# Editing a minibinder against enamine/imine deaminase

The starting design was a 72-residue minibinder that laid its β-sheet and nearby loops against a helical patch of the target, enamine/imine deaminase.

Target sequence: MSNRINISSGSEWEPKIGYSRAVRIGNQVAVSGTTAPGETLNDQTRAALDTIKAALEEAGASLGDVIRTRMYLRDMSQWEQAALAHGEVFGDIRPATTILEVSSLIDPALLIEIEADAVLS

Starting binder: GLLFRRVVENPDGSRWVVLIQRSLRSTPSDPRFVLFEVRYPPGSKRPEDGFVFKRISLEEAERVIREVEAAR

This is the structural model for those sequences.
Amino acid sequence: MSNRINISSGSEWEPKIGYSRAVRIGNQVAVSGTTAPGETLNDQTRAALDTIKAALEEAGASLGDVIRTRMYLRDMSQWEQAALAHGEVFGDIRPATTILEVSSLIDPALLIEIEADAVLS
Amino acid sequence: GLLFRRVVENPDGSRWVVLIQRSLRSTPSDPRFVLFEVRYPPGSKRPEDGFVFKRISLEEAERVIREVEAAR
Repeated sequence: MSNRINISSGSEWEPKIGYSRAVRIGNQVAVSGTTAPGETLNDQTRAALDTIKAALEEAGASLGDVIRTRMYLRDMSQWEQAALAHGEVFGDIRPATTILEVSSLIDPALLIEIEADAVLS
Repeated sequence: GLLFRRVVENPDGSRWVVLIQRSLRSTPSDPRFVLFEVRYPPGSKRPEDGFVFKRISLEEAERVIREVEAAR
């Protein structure tokens, strides 16, 4: 029997629109799309990955368990900035990764949103 | 965060993108950085093979910055 654990960020929006920071069932963890403040795309990417790392740890996982990342950029011409931050974190882990350009994120100041999936061994 | 970002556009239209950020392994007593370099042929949105991604010292970061600034 796989137990379900919903990890909360504490946001009042979680119960209102029905989402969690992360969800673990058995050995699988899904981390919700994560954004963070920062002046540049590189800054926001680094901060978002830090938030994802913390959510994984709260679920009993680590960055080393990550098998999938998806990066949603507002401006693909800046992809190098995201790639640099992602590469420093995941250079030895090398998850299956997708990078896409999207027309908008929930807040105009946000340049990137990242989701991650992990599987514990 | 990102310490240095420069796009150098050469007379032939090729581009050189250089990024340097403080490494997650950096400490106040041992500052470390990550260098990312990508080059694009003239008029191309597709980068050339052989991009650079490596961890560097403060001295190396300063050297790269000087080289990029001199290439303007």

The binder's second and third strands crossed the target helix running from Trp79 to Glu88. Nonpolar binder side chains gathered around the target's Leu84, with hydrogen bonds on either side, while the binder's N-terminal loop reached the target's Asn42 and Asp43.

All structures and binding effects here are computed estimates, and none was measured. Each mutant was compared with the template, meaning the best design up to that point.

## Gln21→Met

The binder's Gln21, on strand 2, hydrogen-bonded to the target's Asn42 and Glu88 and packed against its Leu84. With methionine there, predicted affinity fell, and no reliable pose emerged. Methionine is similar in length but lacks the amide, so it probably could not bridge the two polar partners.

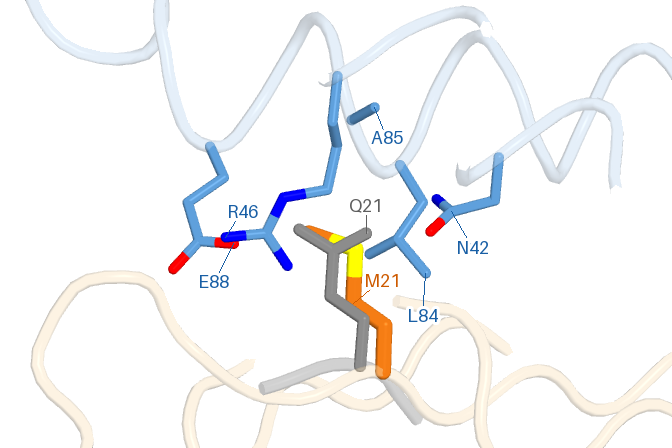
Gln21→Met near the target's Asn42, Leu84 and Glu88, with the old side chain gray, the new one orange and target residues blue. Each close-up shows one of several predicted models, with close polar atoms joined by dashes; the text follows the consensus of the predictions, so the two can differ.

## Leu24→Met

Leu24, in a binder loop, rested on the target's Arg46 and Glu88 and made a backbone hydrogen bond to Glu88. Methionine left predicted affinity about level. It kept those contacts and also reached the target's Val89, but the template stayed as it was.

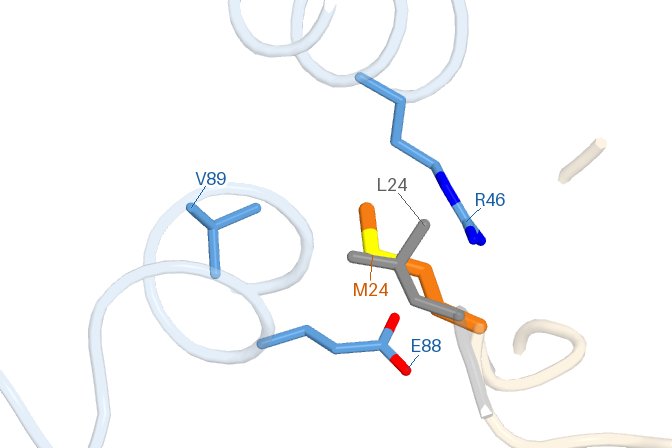
Leu24→Met beside the target's Arg46, Glu88 and Val89.

## Phe36→Tyr

On binder strand 3, Phe36 lay against the target's Trp79, Glu80 and Leu84. Predicted affinity fell for the tyrosine mutant, whose placement was uncertain. The added hydroxyl may have been crowded, or buried without a partner.

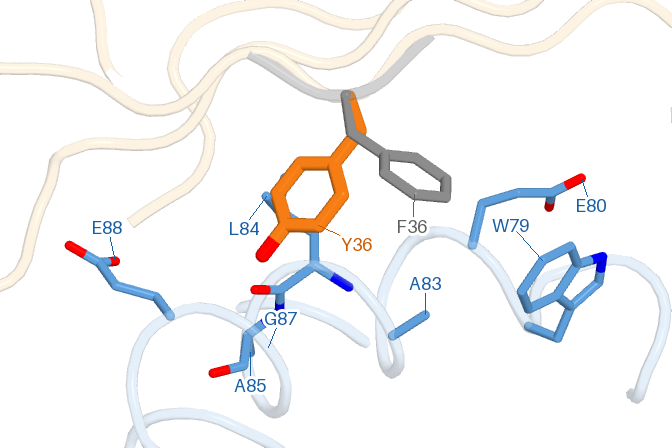
Phe36→Tyr laid onto the template's pose, near the target's Trp79, Glu80 and Leu84.

## Tyr40→Trp

Farther along that strand, Tyr40 hydrogen-bonded to the target's Trp79 and Glu80. Tryptophan brought a fall in predicted affinity and gave no dependable pose. Its bulkier ring presumably could not put a polar group where the tyrosine hydroxyl had been.

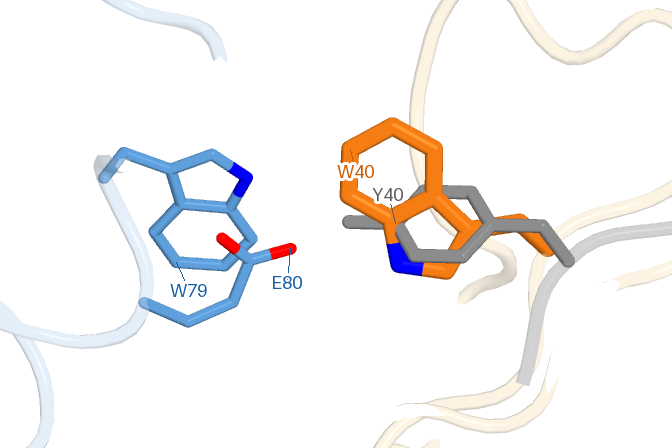
Tyr40→Trp beside the target's Trp79 and Glu80.

## Val38→Leu

Val38, between those two aromatic residues on binder strand 3, had no consistent contact with the target. Predicted affinity rose with leucine. The new side chain packed on the target's Trp79 and Glu80, suggesting that one more carbon was enough to close a gap. This mutant became the template.

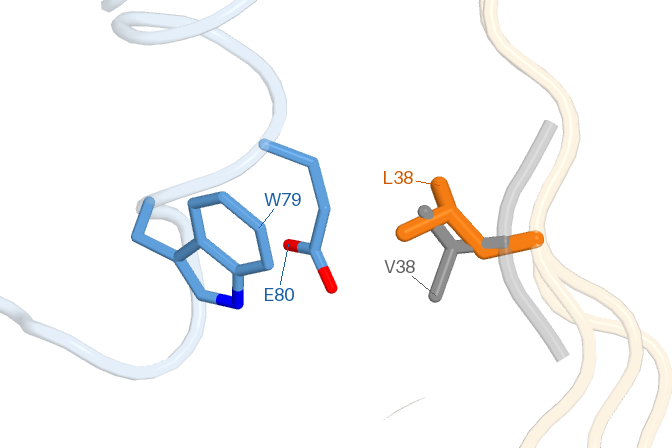
Val38→Leu facing the target's Trp79 and Glu80.

## Leu24→Met with Leu38 in place

In the new template, the binder's Leu24 still touched the target's Arg46 and Glu88. This time methionine raised predicted affinity, and the edit was carried forward.

Met24 kept the backbone bond to Glu88 and packed on Glu88 and Val89, while the binder's Phe53 gained contact with Glu88. The flexible side chain may have let this edge settle more closely. However, it had also reached Val89 earlier without benefit, so the contacts do not fully explain the difference.

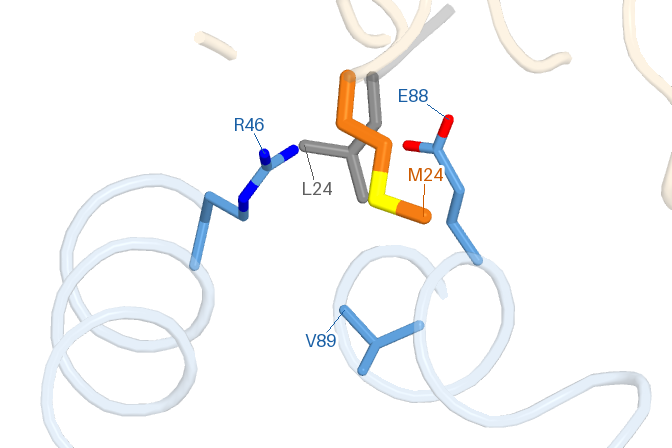
Leu24→Met on the Leu38 template, with the target's Arg46, Glu88 and Val89.

## Ser23→Ile

Next door in the binder loop, Ser23 hydrogen-bonded to the target's Glu88. Predicted affinity fell sharply with isoleucine, and the complex could not be modelled with confidence. A branched hydrocarbon replaced a small hydroxyl, probably both removing a bond and crowding the carboxylate.

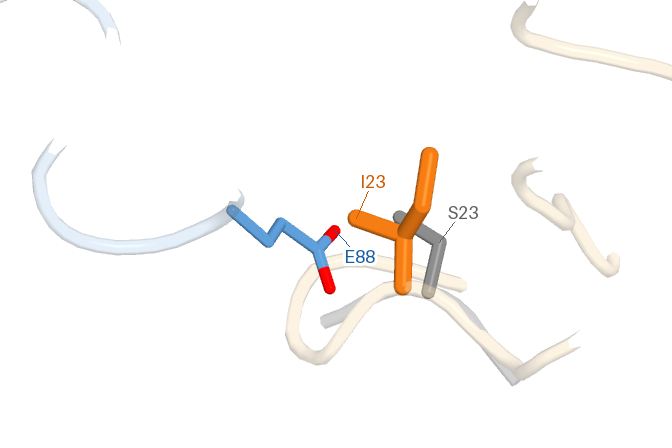
Ser23→Ile laid onto the template's pose, beside the target's Glu88.

## Leu19→Val

From binder strand 2, Leu19 packed against the target's Glu80, Gln81 and Leu84. Shortening it to valine caused a large fall in predicted affinity, with no trustworthy pose. Valine suits strands well, but it likely lacked the reach to cover this part of the helix.

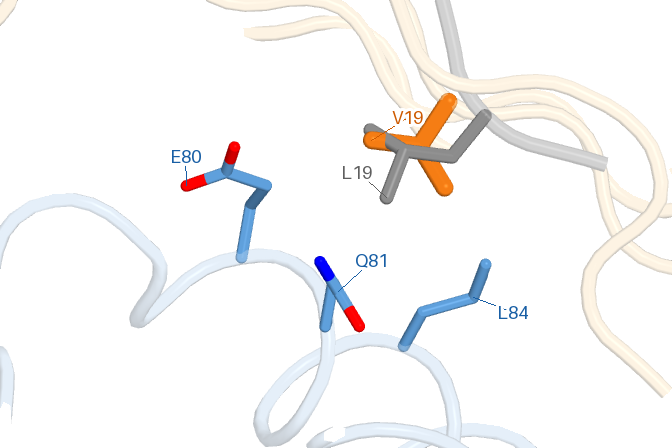
Leu19→Val opposite the target's Glu80, Gln81 and Leu84.

## Arg5→Lys

Arg5, on binder strand 1, leaned on the target's Gln81. Predicted affinity hardly moved with lysine, which only grazed Gln81. That contact apparently contributed little, or the retained positive charge sufficed. The template kept arginine.

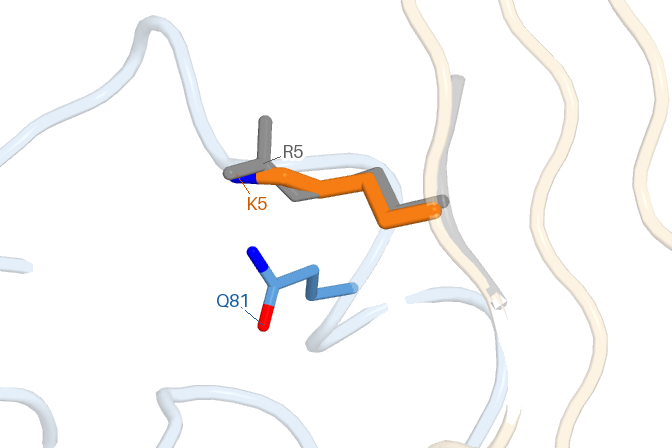
Arg5→Lys near the target's Gln81.

## Gly1→Phe

At the binder's N-terminus, Gly1 only brushed the target's Asn42 and Asp43. The phenylalanine mutant showed essentially unchanged predicted affinity and was not kept. Phe1 made a backbone hydrogen bond to Asp43 and packed on the target's Arg46, but the binder's Pro47 lost contact with the target's Trp79. Gains and losses may have cancelled.

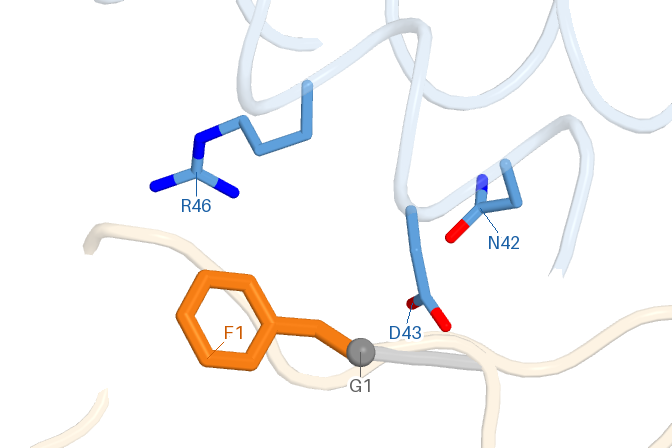
Gly1→Phe near the target's Asn42, Asp43 and Arg46.

## Tyr40→His

The binder's Tyr40 still held its hydrogen bonds to the target's Trp79 and Glu80. With histidine, predicted affinity fell steeply and the pose was unresolved. Histidine can form hydrogen bonds but is shorter than tyrosine. Together with the tryptophan mutant, this suggested that the exact placement of the hydroxyl mattered.

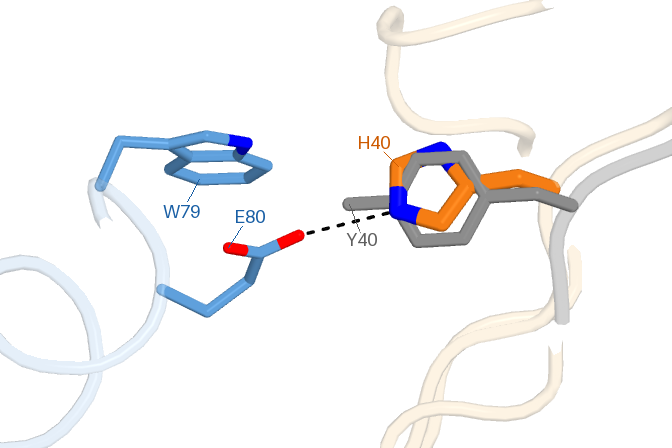
Tyr40→His beside the target's Trp79 and Glu80.

## Pro47→Leu

Pro47, in the binder loop after strand 3, sat against the target's Trp79. A large fall in predicted affinity followed the change to leucine, and no convincing pose was found. Since the Gly1→Phe mutant had lost this contact at no net cost, the likelier problem was leucine's bulk or the loss of proline's restraint on the loop.

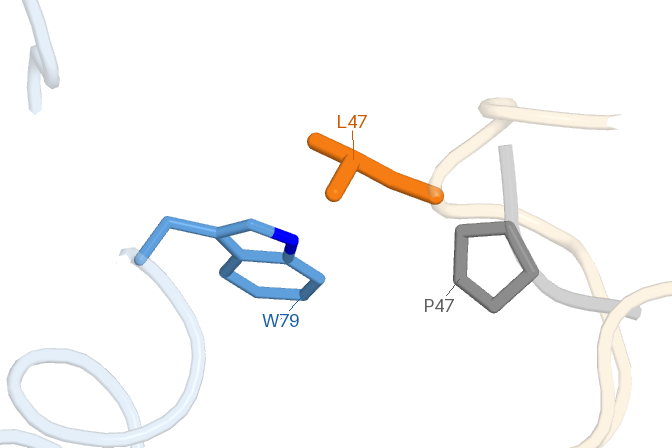
Pro47→Leu laid onto the template's pose, beside the target's Trp79.

## Gln21→Ile

The binder's Gln21 still linked the target's Asn42 and Glu88 while touching Leu84. Isoleucine sent predicted affinity far down and left the binding mode in doubt. Like methionine, it offered no side-chain hydrogen bonds, and its branching near the backbone may have fitted even less well.

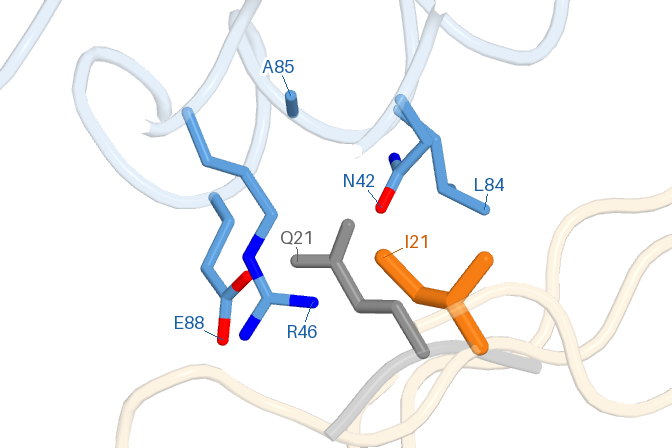
Gln21→Ile among the target's Asn42, Leu84 and Glu88.

## Phe53→Leu

On binder strand 4, Phe53 covered the target's Leu84, Gly87 and Glu88. Predicted affinity fell heavily with leucine, which retained only the Gly87 contact. Glycine leaves a flat spot on a helix, and a broad ring could probably lie across it and reach both neighbors as leucine could not.

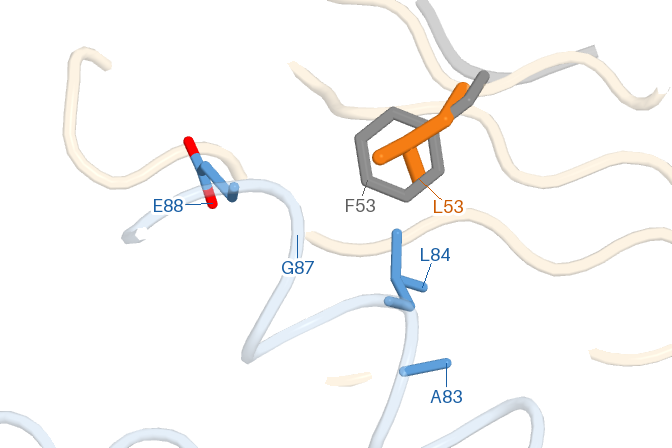
Phe53→Leu over the target's Leu84, Gly87 and Glu88.

## Leu38→Ala

The binder's Leu38 packed on the target's Trp79 and Glu80. Trimming it to alanine produced a steep fall in predicted affinity, without a credible pose. Alanine presumably reopened the gap, consistent with valine also having been too short for steady contact.

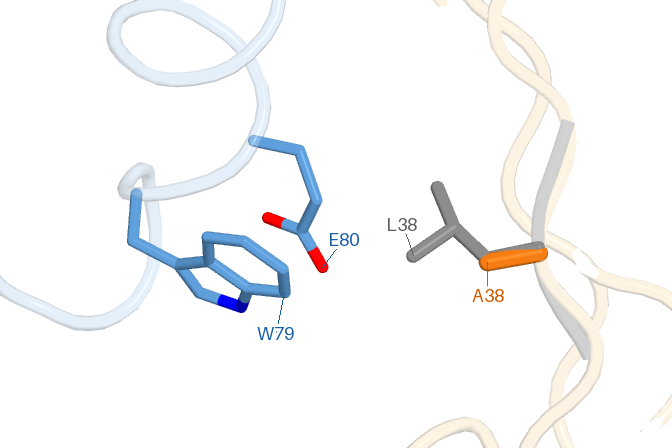
Leu38→Ala facing the target's Trp79 and Glu80.

## Arg22→Val

Arg22, on binder strand 2, had initially made a backbone hydrogen bond to the target's Arg46, but in this template it merely skimmed the target's Glu88. Predicted affinity rose with valine, and the edit was kept.

Val22 restored the backbone bond to Arg46. Because that bond used the main chain, the benefit was probably indirect. Valine may have steadied the strand, or removed a positive charge near the target's arginine.

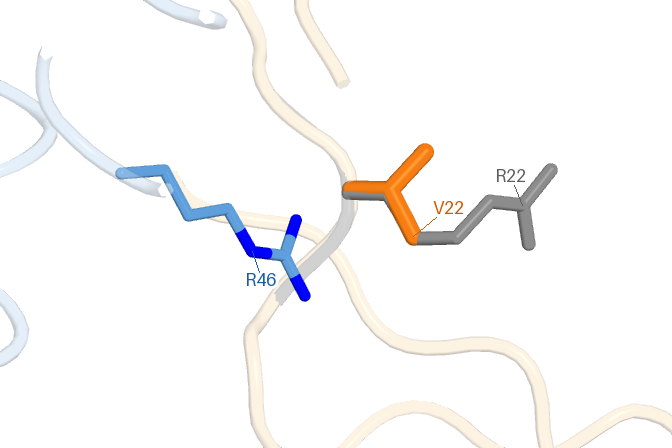
Arg22→Val near the target's Arg46.

## The final design

The best design carried Arg22→Val + Leu24→Met + Val38→Leu. Its predicted affinity was far above the starting design's, and its interface was modelled with confidence.

Final binder: GLLFRRVVENPDGSRWVVLIQVSMRSTPSDPRFVLFELRYPPGSKRPEDGFVFKRISLEEAERVIREVEAAR

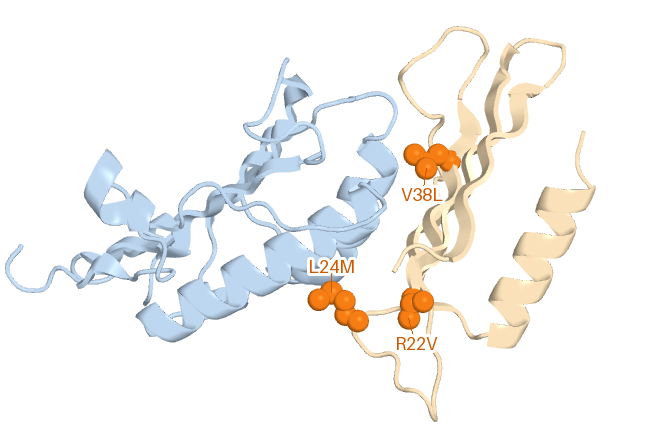
The final complex, with the target pale blue, the binder pale orange and the side chains changed by Arg22→Val + Leu24→Met + Val38→Leu as orange spheres.

## What this target wants from a binder

The predictions favored well-fitted nonpolar side chains along the target helix. These were leucine at binder position 19 against Glu80 and Gln81, leucine at 38 against Trp79 and Glu80, and phenylalanines at 36 and 53 around Leu84. Smaller residues at 19, 38 or 53, or a hydroxyl added at 36, lowered predicted affinity.

They also favored specific polar partners around that packing: the binder's Gln21 for the target's Asn42 and Glu88, Ser23 for Glu88, and Tyr40 for Trp79 and Glu80. Nonpolar replacements at 21 and 23 and other rings at 40 were disfavored, as was leucine in place of the binder's Pro47.

Near the target's Arg46 and Val89, the predictions preferred valine at binder position 22 and methionine at 24, the latter only once Leu38 was present. Positions 1 and 5 were indifferent to the edits tried. Overall, the computed results favored filling gaps beside the existing core while preserving its hydrogen bonds.